# Nanobody mutants against RelE

The target was the translation repressor RelE from Gallibacterium anatis.

Target sequence: MAKFNLNAKNSFKRDAKKNLDLFFTAEWLEVINCLVNRISMPDKYCDHQLKGKLKVFRKCHVRPDLLLVYSVNEKLKQIELIRLASHSDLF

Starting nanobody, numbered sequentially: QVQLVESGGGLVQAGDSLRLSCAASGRDIGDSLMGWFRQAPGKERERVASIQRDSGSTDYADSVKGRFTISRDNAKRTLYLQMNTLKPEDTAVYYCAAQIGWVMVYWGQGTQVTVSS

Computed backbone of the complex, before any changes:
């Protein structure tokens, strides 16, 4: 199967500036590898679909206090990185 | 492929300064995150500083804030670490790293910095 492409929205890029310590960690690399290869994440990342109007989005815990919000476009084979923030900053 | 080569390490006295360089070669690294890491004998590798290519945003480990400065020269494809007010605790092998496309990580081979008291 072909790997999915990653696209970072400007909102994610702004959030990433506040979290530059993350992107070389084993946790980040494991999450991203699962996303681009469409593999189920380990349970510790608590990956799930959001509810209601947000059901096109998913979230997972890259750290206990740090959430990645993303979406998957199966037709275009793309993963969109939307937000990277604490629960309180998102909601 | 991307290759990263560090230079500028050496033996210095506490209080001295050093400037490390990391030359990147190979494919264009585009919108990338770069960083400096260090590993002392018997310890885990730790992040020292990071810089995002497009924005120039930087982040530092608390242990080096105010003493170290990460910077880059995009024309020369070179990352720098200016290390001022060096302490014996800064003794380590220093590594350059680049992350491309949020996924691919490349590491340099490292350069030794030794700070004697």
């Amino acid at each position: 199967m072909a790997k999915f492409n990653l696209n970072a929205k400007n909102s994610f890029k702004r959030d990433a500036k506040k979290n530059l310590d993350l992107f070389f960690t084993a946790e980040w690399l494991e999450v991203i590898n699962c996303l681009v290869n469409r593999i189920s994440m380990p349970d510790k990342y608590c990956d799930h679909q959001l509810k209601g109007k947000l059901k096109v989005f998913r979230k997972c815990h890259v750290r206990p206090d740090l959430l990645l919000v993303y979406s998957v476009n199966e037709k275009l084979k793309q993963i969109e990185l939307i937000r990277l923030a604490s629960h309180s900053d998102l909601f | 492929q991307v290759q990263l080569v560090e230079s500028g390490g050496g033996l210095v006295q506490a209080g001295d300064s050093l400037r490390l360089s990391c030359a990147a070669s190979g494919r264009d690294i585009g919108d990338s995150l770069m960083g400096w890491f260090r590993q002392a004998p018997g310890k885990e590798r730790e992040r020292v500083a990071s810089i995002q290519r497009d924005s120039g945003s930087t982040d530092y480990a608390d242990s080096v804030k105010g003493r170290f400065t990460i910077s880059r020269d995009n024309a020369k494809r070179t990352l720098y670490l200016q290390m001022n007010t060096l302490k014996p605790e800064d003794t380590a092998v220093y590594y350059c790293a680049a992350q491309i496309g949020w996924v691919m990580v490349y590491w340099g081979q490292g350069t030794q910095v030794t700070v004697s008291s």

All structures here were modeled, so every effect on binding is a prediction, not a measurement.

## S57Y/W102M

The changes replaced the binder's Ser57 in CDR2 and Trp102 in CDR3. Neither had assignable contacts, since the starting design could not be placed reliably on RelE. The mutant ranked lower. Its position was also uncertain, leaving no structural explanation.

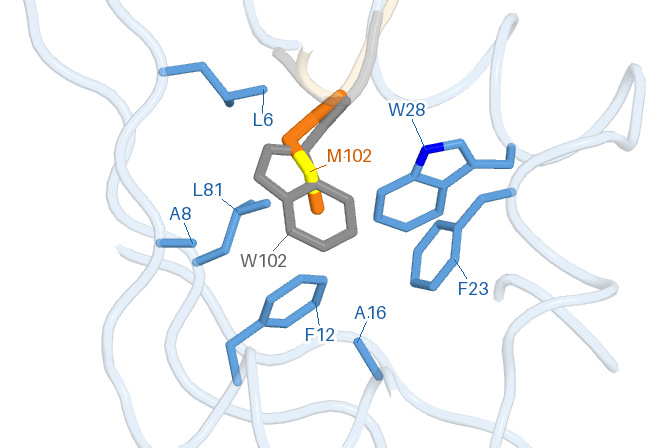
W102M near target Phe12, Phe23 and Trp28, with the old side chain gray, the new one orange and target residues blue. The close-ups each come from a single predicted structure, whose polar contacts are dashed; the discussion ignores those that don't recur across predictions.

## L33R/A97N

Leu33 in CDR1 and Ala97 in CDR3, also without known partners, became polar residues. This mutant scored below the starting design. It found no dependable binding mode, so contacts could not account for the decline.

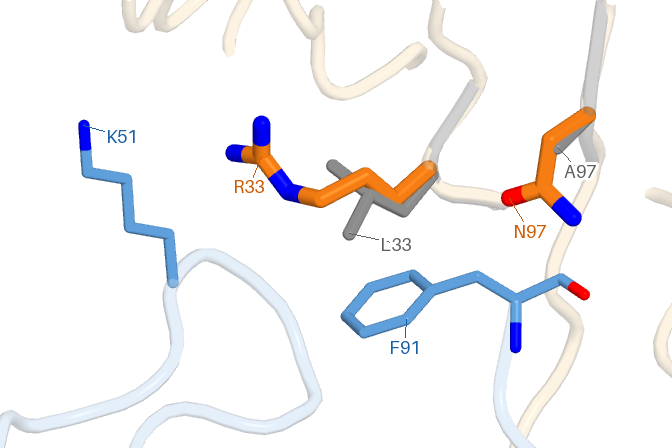
L33R/A97N with target Lys51 and Phe91, the old binder overlaid on the new pose.

## S55D

Ser55 in CDR2, whose contacts were undefined, became an aspartate. The mutant scored about level with the starting design, which remained the parent. Asp55 formed a salt bridge with target Lys17, but that pairing brought no clear advantage.

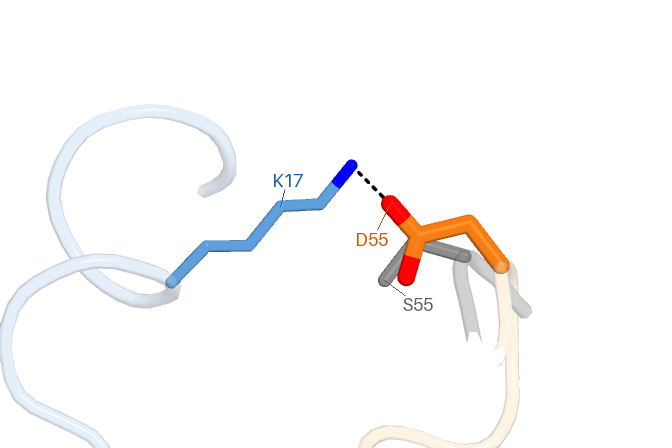
S55D beside target Lys17.

## Q52D/I100V

Gln52 in CDR2 became acidic, and Ile100 in CDR3 was shortened; neither had established contacts. The mutant ranked far higher and became the parent. Asp52 formed a salt bridge with Lys17 on a target helix and lay against Leu20 in the following loop, while Val100 made no persistent contact. The charge pair plausibly anchored CDR2, although the changes were not tested separately.

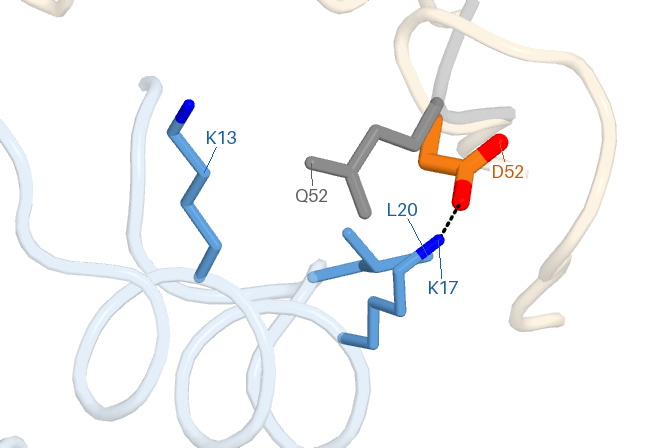
Q52D with target Lys13, Lys17 and Leu20.

## R53W/S57V

In CDR2, Arg53 had no lasting partner and Ser57 rested against target Lys17. The mutant scored above the parent and replaced it. Trp53 lay against target Lys13 and Lys17, and Val57 touched Lys17 and Leu20. Lysine's hydrocarbon stem suits nonpolar neighbors, so either change may have helped. The gain came despite binder Leu33 leaving target Phe24 and binder Ser50 losing its hydrogen bond to the Leu20 backbone.

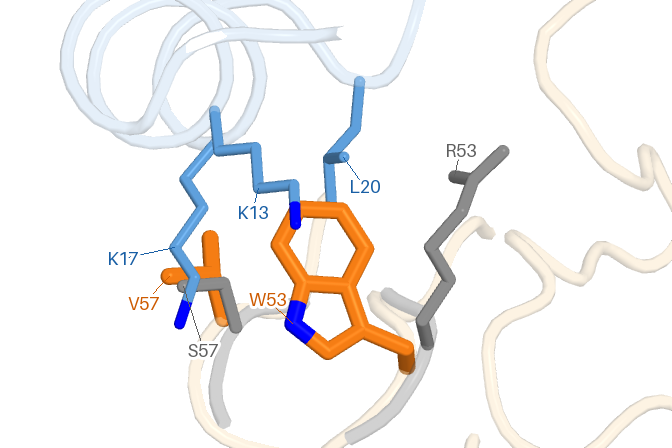
R53W/S57V with target Lys13, Lys17 and Leu20.

## D54E/W102I

Asp54 in CDR2 had a salt bridge to target Lys17. Trp102 nestled against target Ala8, Phe12, Ala16 and Phe23, with a backbone hydrogen bond to Trp28. Changing both put the mutant far below the parent, with no reliable placement. Isoleucine probably covered too little of this hydrophobic patch, though the longer acid could also have contributed.

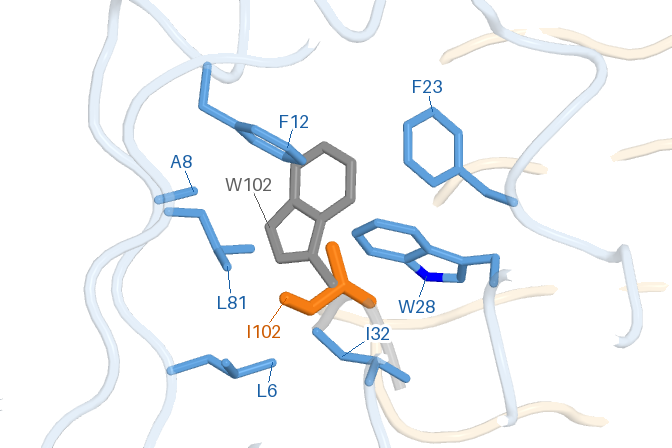
W102I overlaid on the parent's pose, near target Phe12, Phe23 and Trp28.

## S55D

In the current parent, Ser55 made no consistent contact with RelE. Aspartate here now ranked far lower. It again paired with target Lys17, while binder Val57 left Leu20 and binder Leu33 gained contact with Leu20 and Phe24. With Asp52 now present alongside Asp54, another acid may have crowded the loop with negative charge, which would explain why the starting design tolerated it.

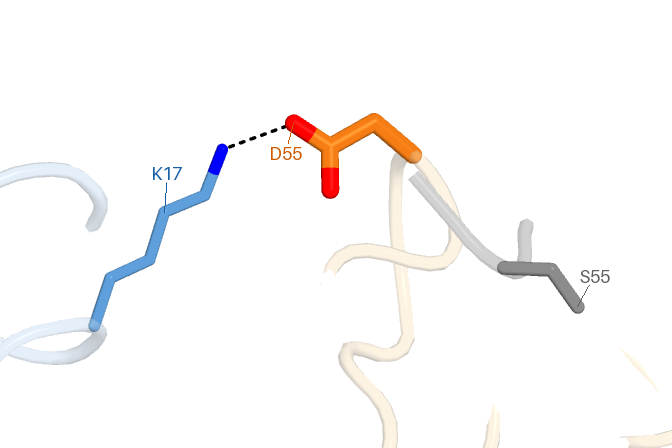
S55D and target Lys17, the old binder overlaid on the new pose.

## I51V/D52N

Ile51 in CDR2 only grazed target Leu20, whereas Asp52 touched it and paired with Lys17. The mutant scored far below the parent and could not be docked with confidence. Asparagine keeps aspartate's shape without its charge, so a lost salt bridge was a likely cause, though Val51 could not be excluded.

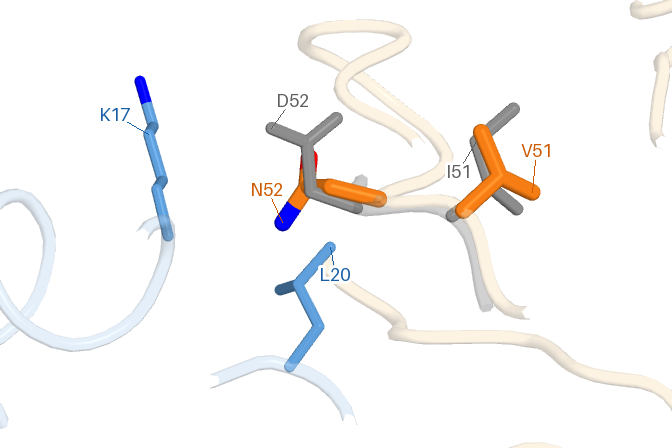
I51V/D52N with target Lys17 and Leu20.

## L33D/D54E

Leu33 had leaned on target Phe23, and Asp54 had paired with Lys17. This combination ranked far lower, and its orientation was unresolved. A carboxylate is a poor neighbor for a phenyl ring, and glutamate may have overshot the lysine; their effects could not be separated.

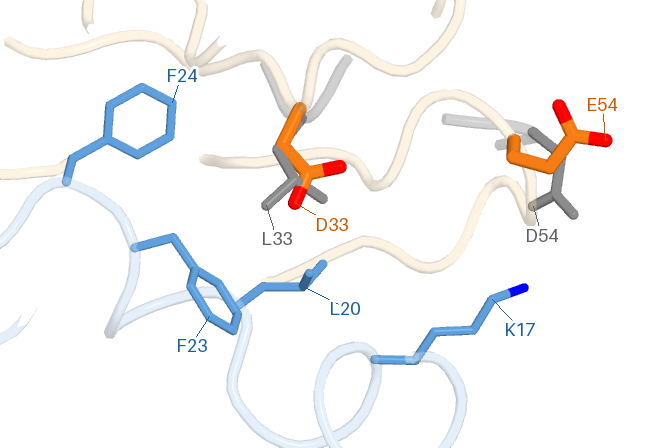
L33D/D54E overlaid on the parent's pose, with target Lys17, Leu20, Phe23 and Phe24.

## D59M/A97L

Asp59 in CDR2 brushed target Leu20 and Asp21, while Ala97 sat against Phe24. With both replaced, the design scored far below the parent. No trustworthy complex emerged. Leucine may have been too bulky beside Phe24, but Met59's part was unknown.

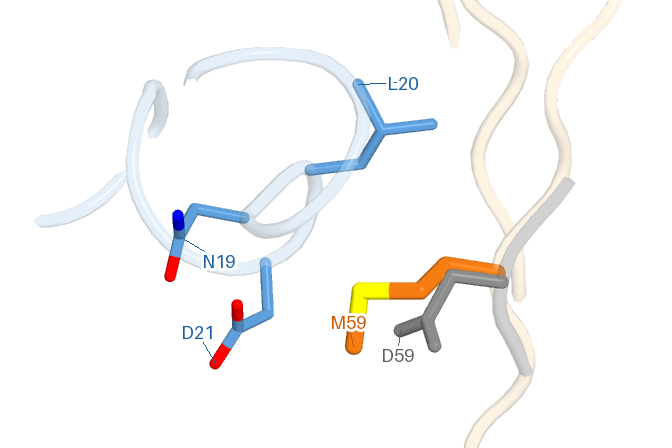
D59M overlaid on the parent's pose, with target Asn19, Leu20 and Asp21.

## D52E

This change lengthened Asp52, the partner of target Lys17 and Leu20, by a methylene group. The mutant ranked far lower and lacked a settled binding mode. Since the charge was preserved, the position seemed to require aspartate's short reach.

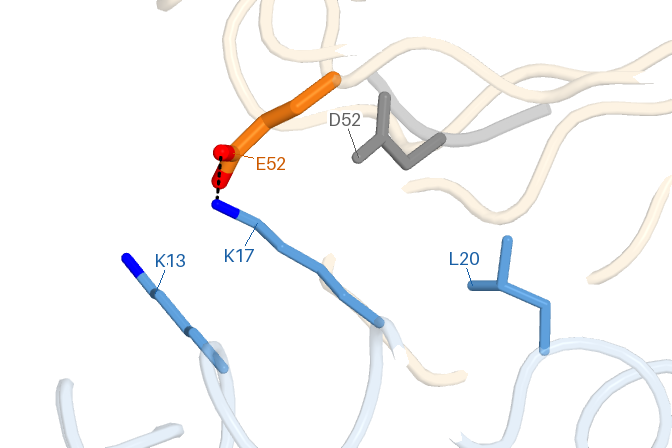
D52E with target Lys13, Lys17 and Leu20.

## W102L

Leucine replaced Trp102, which had covered target Ala8, Phe12, Ala16 and Phe23. This single change scored far below the parent, leaving the placement uncertain. Hydrophobicity alone was apparently insufficient, and the patch probably needed the broad, flat indole ring.

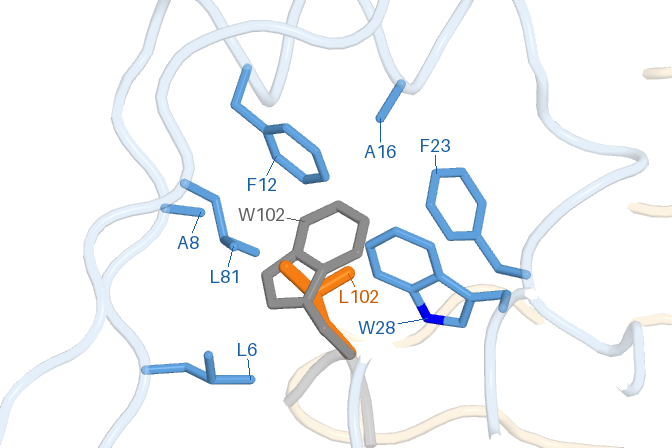
W102L overlaid on the parent's pose, near target Ala8, Phe12, Ala16 and Phe23.

## A97W

Ala97, whose methyl group met target Phe24, became tryptophan. The mutant ranked far lower, without a credible docking arrangement. As with leucine here, the larger side chain probably took up room that Phe24 needed.

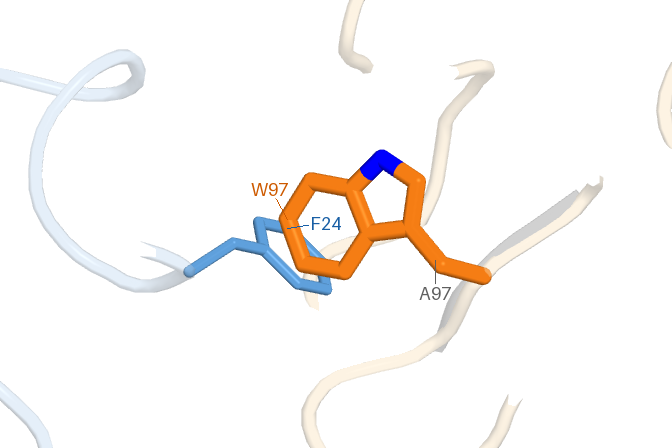
A97W overlaid on the parent's pose, with target Phe24.

## S50N/W102R

Ser50 in CDR2 touched target Leu20, and Trp102 occupied the patch around Phe12 and Phe23. The double mutant scored far below the parent and had no well-defined position. Placing a charge among nonpolar residues was probably costly, while the effect of Asn50 remained unclear.

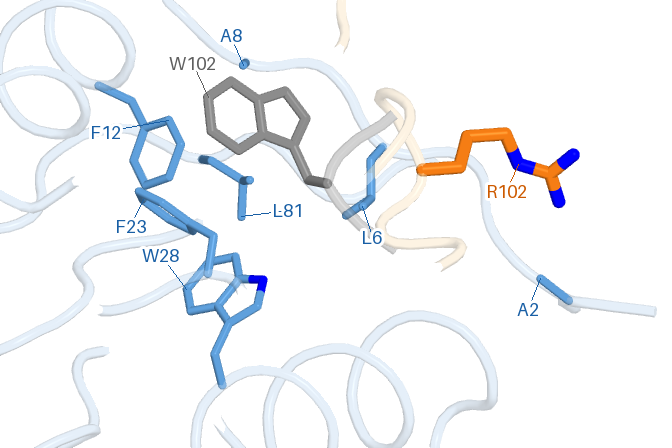
W102R from the double mutant overlaid on the parent's pose, near target Phe12, Phe23 and Trp28.

## W102R

Here only Trp102 was changed, removing its ring from the same patch. This mutant also ranked far lower and could not be positioned reliably. Arginine was therefore damaging by itself, probably because its length could not replace a nonpolar aromatic surface.

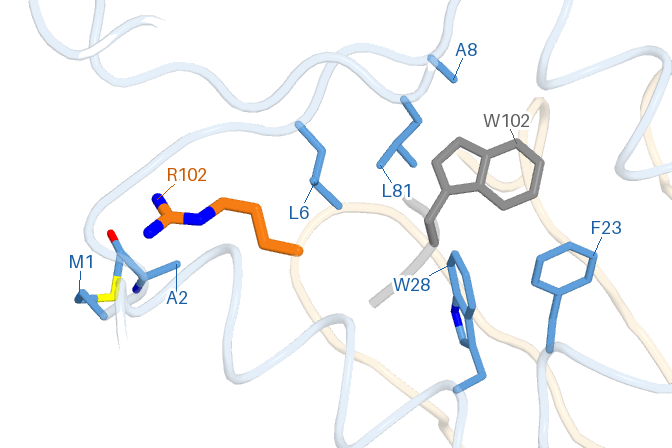
W102R overlaid on the parent's pose, near target Leu6, Ala8, Phe23 and Trp28.

## D54S

Serine replaced Asp54, a salt-bridge partner of target Lys17. The result ranked far lower than the parent. Ser54 held no stable contact; binder Asp52 also lost its salt bridge and its contact with Leu20, and Trp53 left target Lys13. New contacts from binder Leu33 to Leu20 and Phe24, and from Asp59 to Leu20, did not compensate. Asp54 thus seemed to hold much of CDR2 in place.

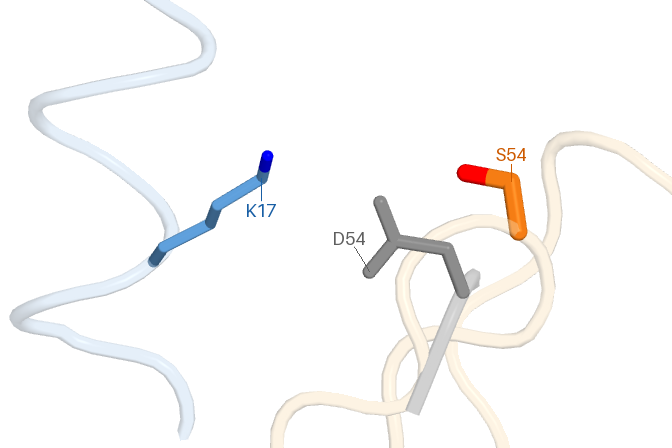
D54S beside target Lys17.

## Q99N

Gln99 in CDR3 hydrogen-bonded to the backbone of target Phe23 and lay against Phe24. The shorter amide scored above the parent and was carried forward. Asn99 kept both interactions, while binder Ser50 regained its hydrogen bond to the Leu20 backbone and Ser55 gained one to Lys17. Shortening the side chain may have let CDR2 seat more snugly.

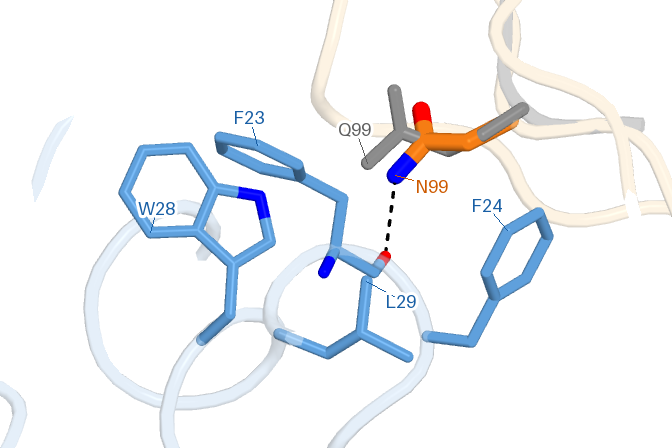
Q99N with target Phe23, Phe24, Trp28 and Leu29.

## S50W

Ser50 touched target Leu20 and hydrogen-bonded to its backbone. With tryptophan there, the mutant ranked lower and was not kept. Trp50 contacted Leu20 and Asp21, binder Arg47 formed a salt bridge with Asp21, and Asn99 gained contact with Phe23. However, the hydrogen bonds from positions 50 and 55 disappeared, which perhaps outweighed the added packing.

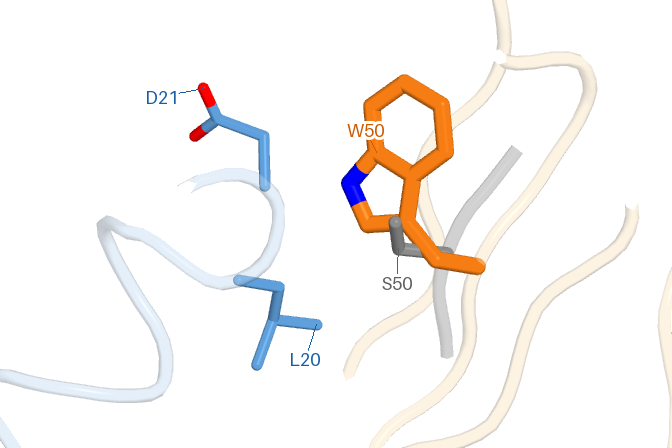
S50W with target Leu20 and Asp21.

## The best design

The best design carried Q52D/R53W/S57V/Q99N/I100V. It ranked far higher than the start and had a confidently predicted interface.

Final sequence: QVQLVESGGGLVQAGDSLRLSCAASGRDIGDSLMGWFRQAPGKERERVASIDWDSGVTDYADSVKGRFTISRDNAKRTLYLQMNTLKPEDTAVYYCAANVGWVMVYWGQGTQVTVSS

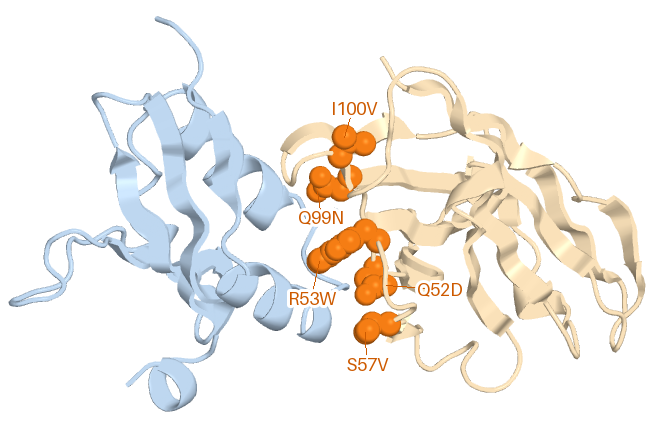
The final complex, with the target pale blue, the binder pale orange and side chains differing from the start as orange spheres.

## What RelE wants from a binder

Around target Lys17, the predictions favor short acids at binder positions 52 and 54, with a neutral serine at 55. Trp53 and Val57, adopted together, supplied nonpolar packing along target Lys13, Lys17 and Leu20.

On the hydrophobic patch around target Phe12 and Phe23, they favor tryptophan at binder position 102. Nearby, binder Val103 met target Leu6 and Ile32, and Val105 met Phe24 and Leu29, although neither valine was varied.

Along the target loop from Leu20 to Phe24, they favor compact side chains: Ser50 and Asn99 for backbone hydrogen bonds, and Ala97 against Phe24. Binder Leu33, Phe37 and Arg47 also lined this loop, contacting Phe23, Phe24 and Asp21, respectively.

The predictions argue against lengthening Asp52, neutralizing Asp54, adding a further acid at 55, putting bulk at 50 or 97, or giving up Trp102 for an aliphatic or charged residue.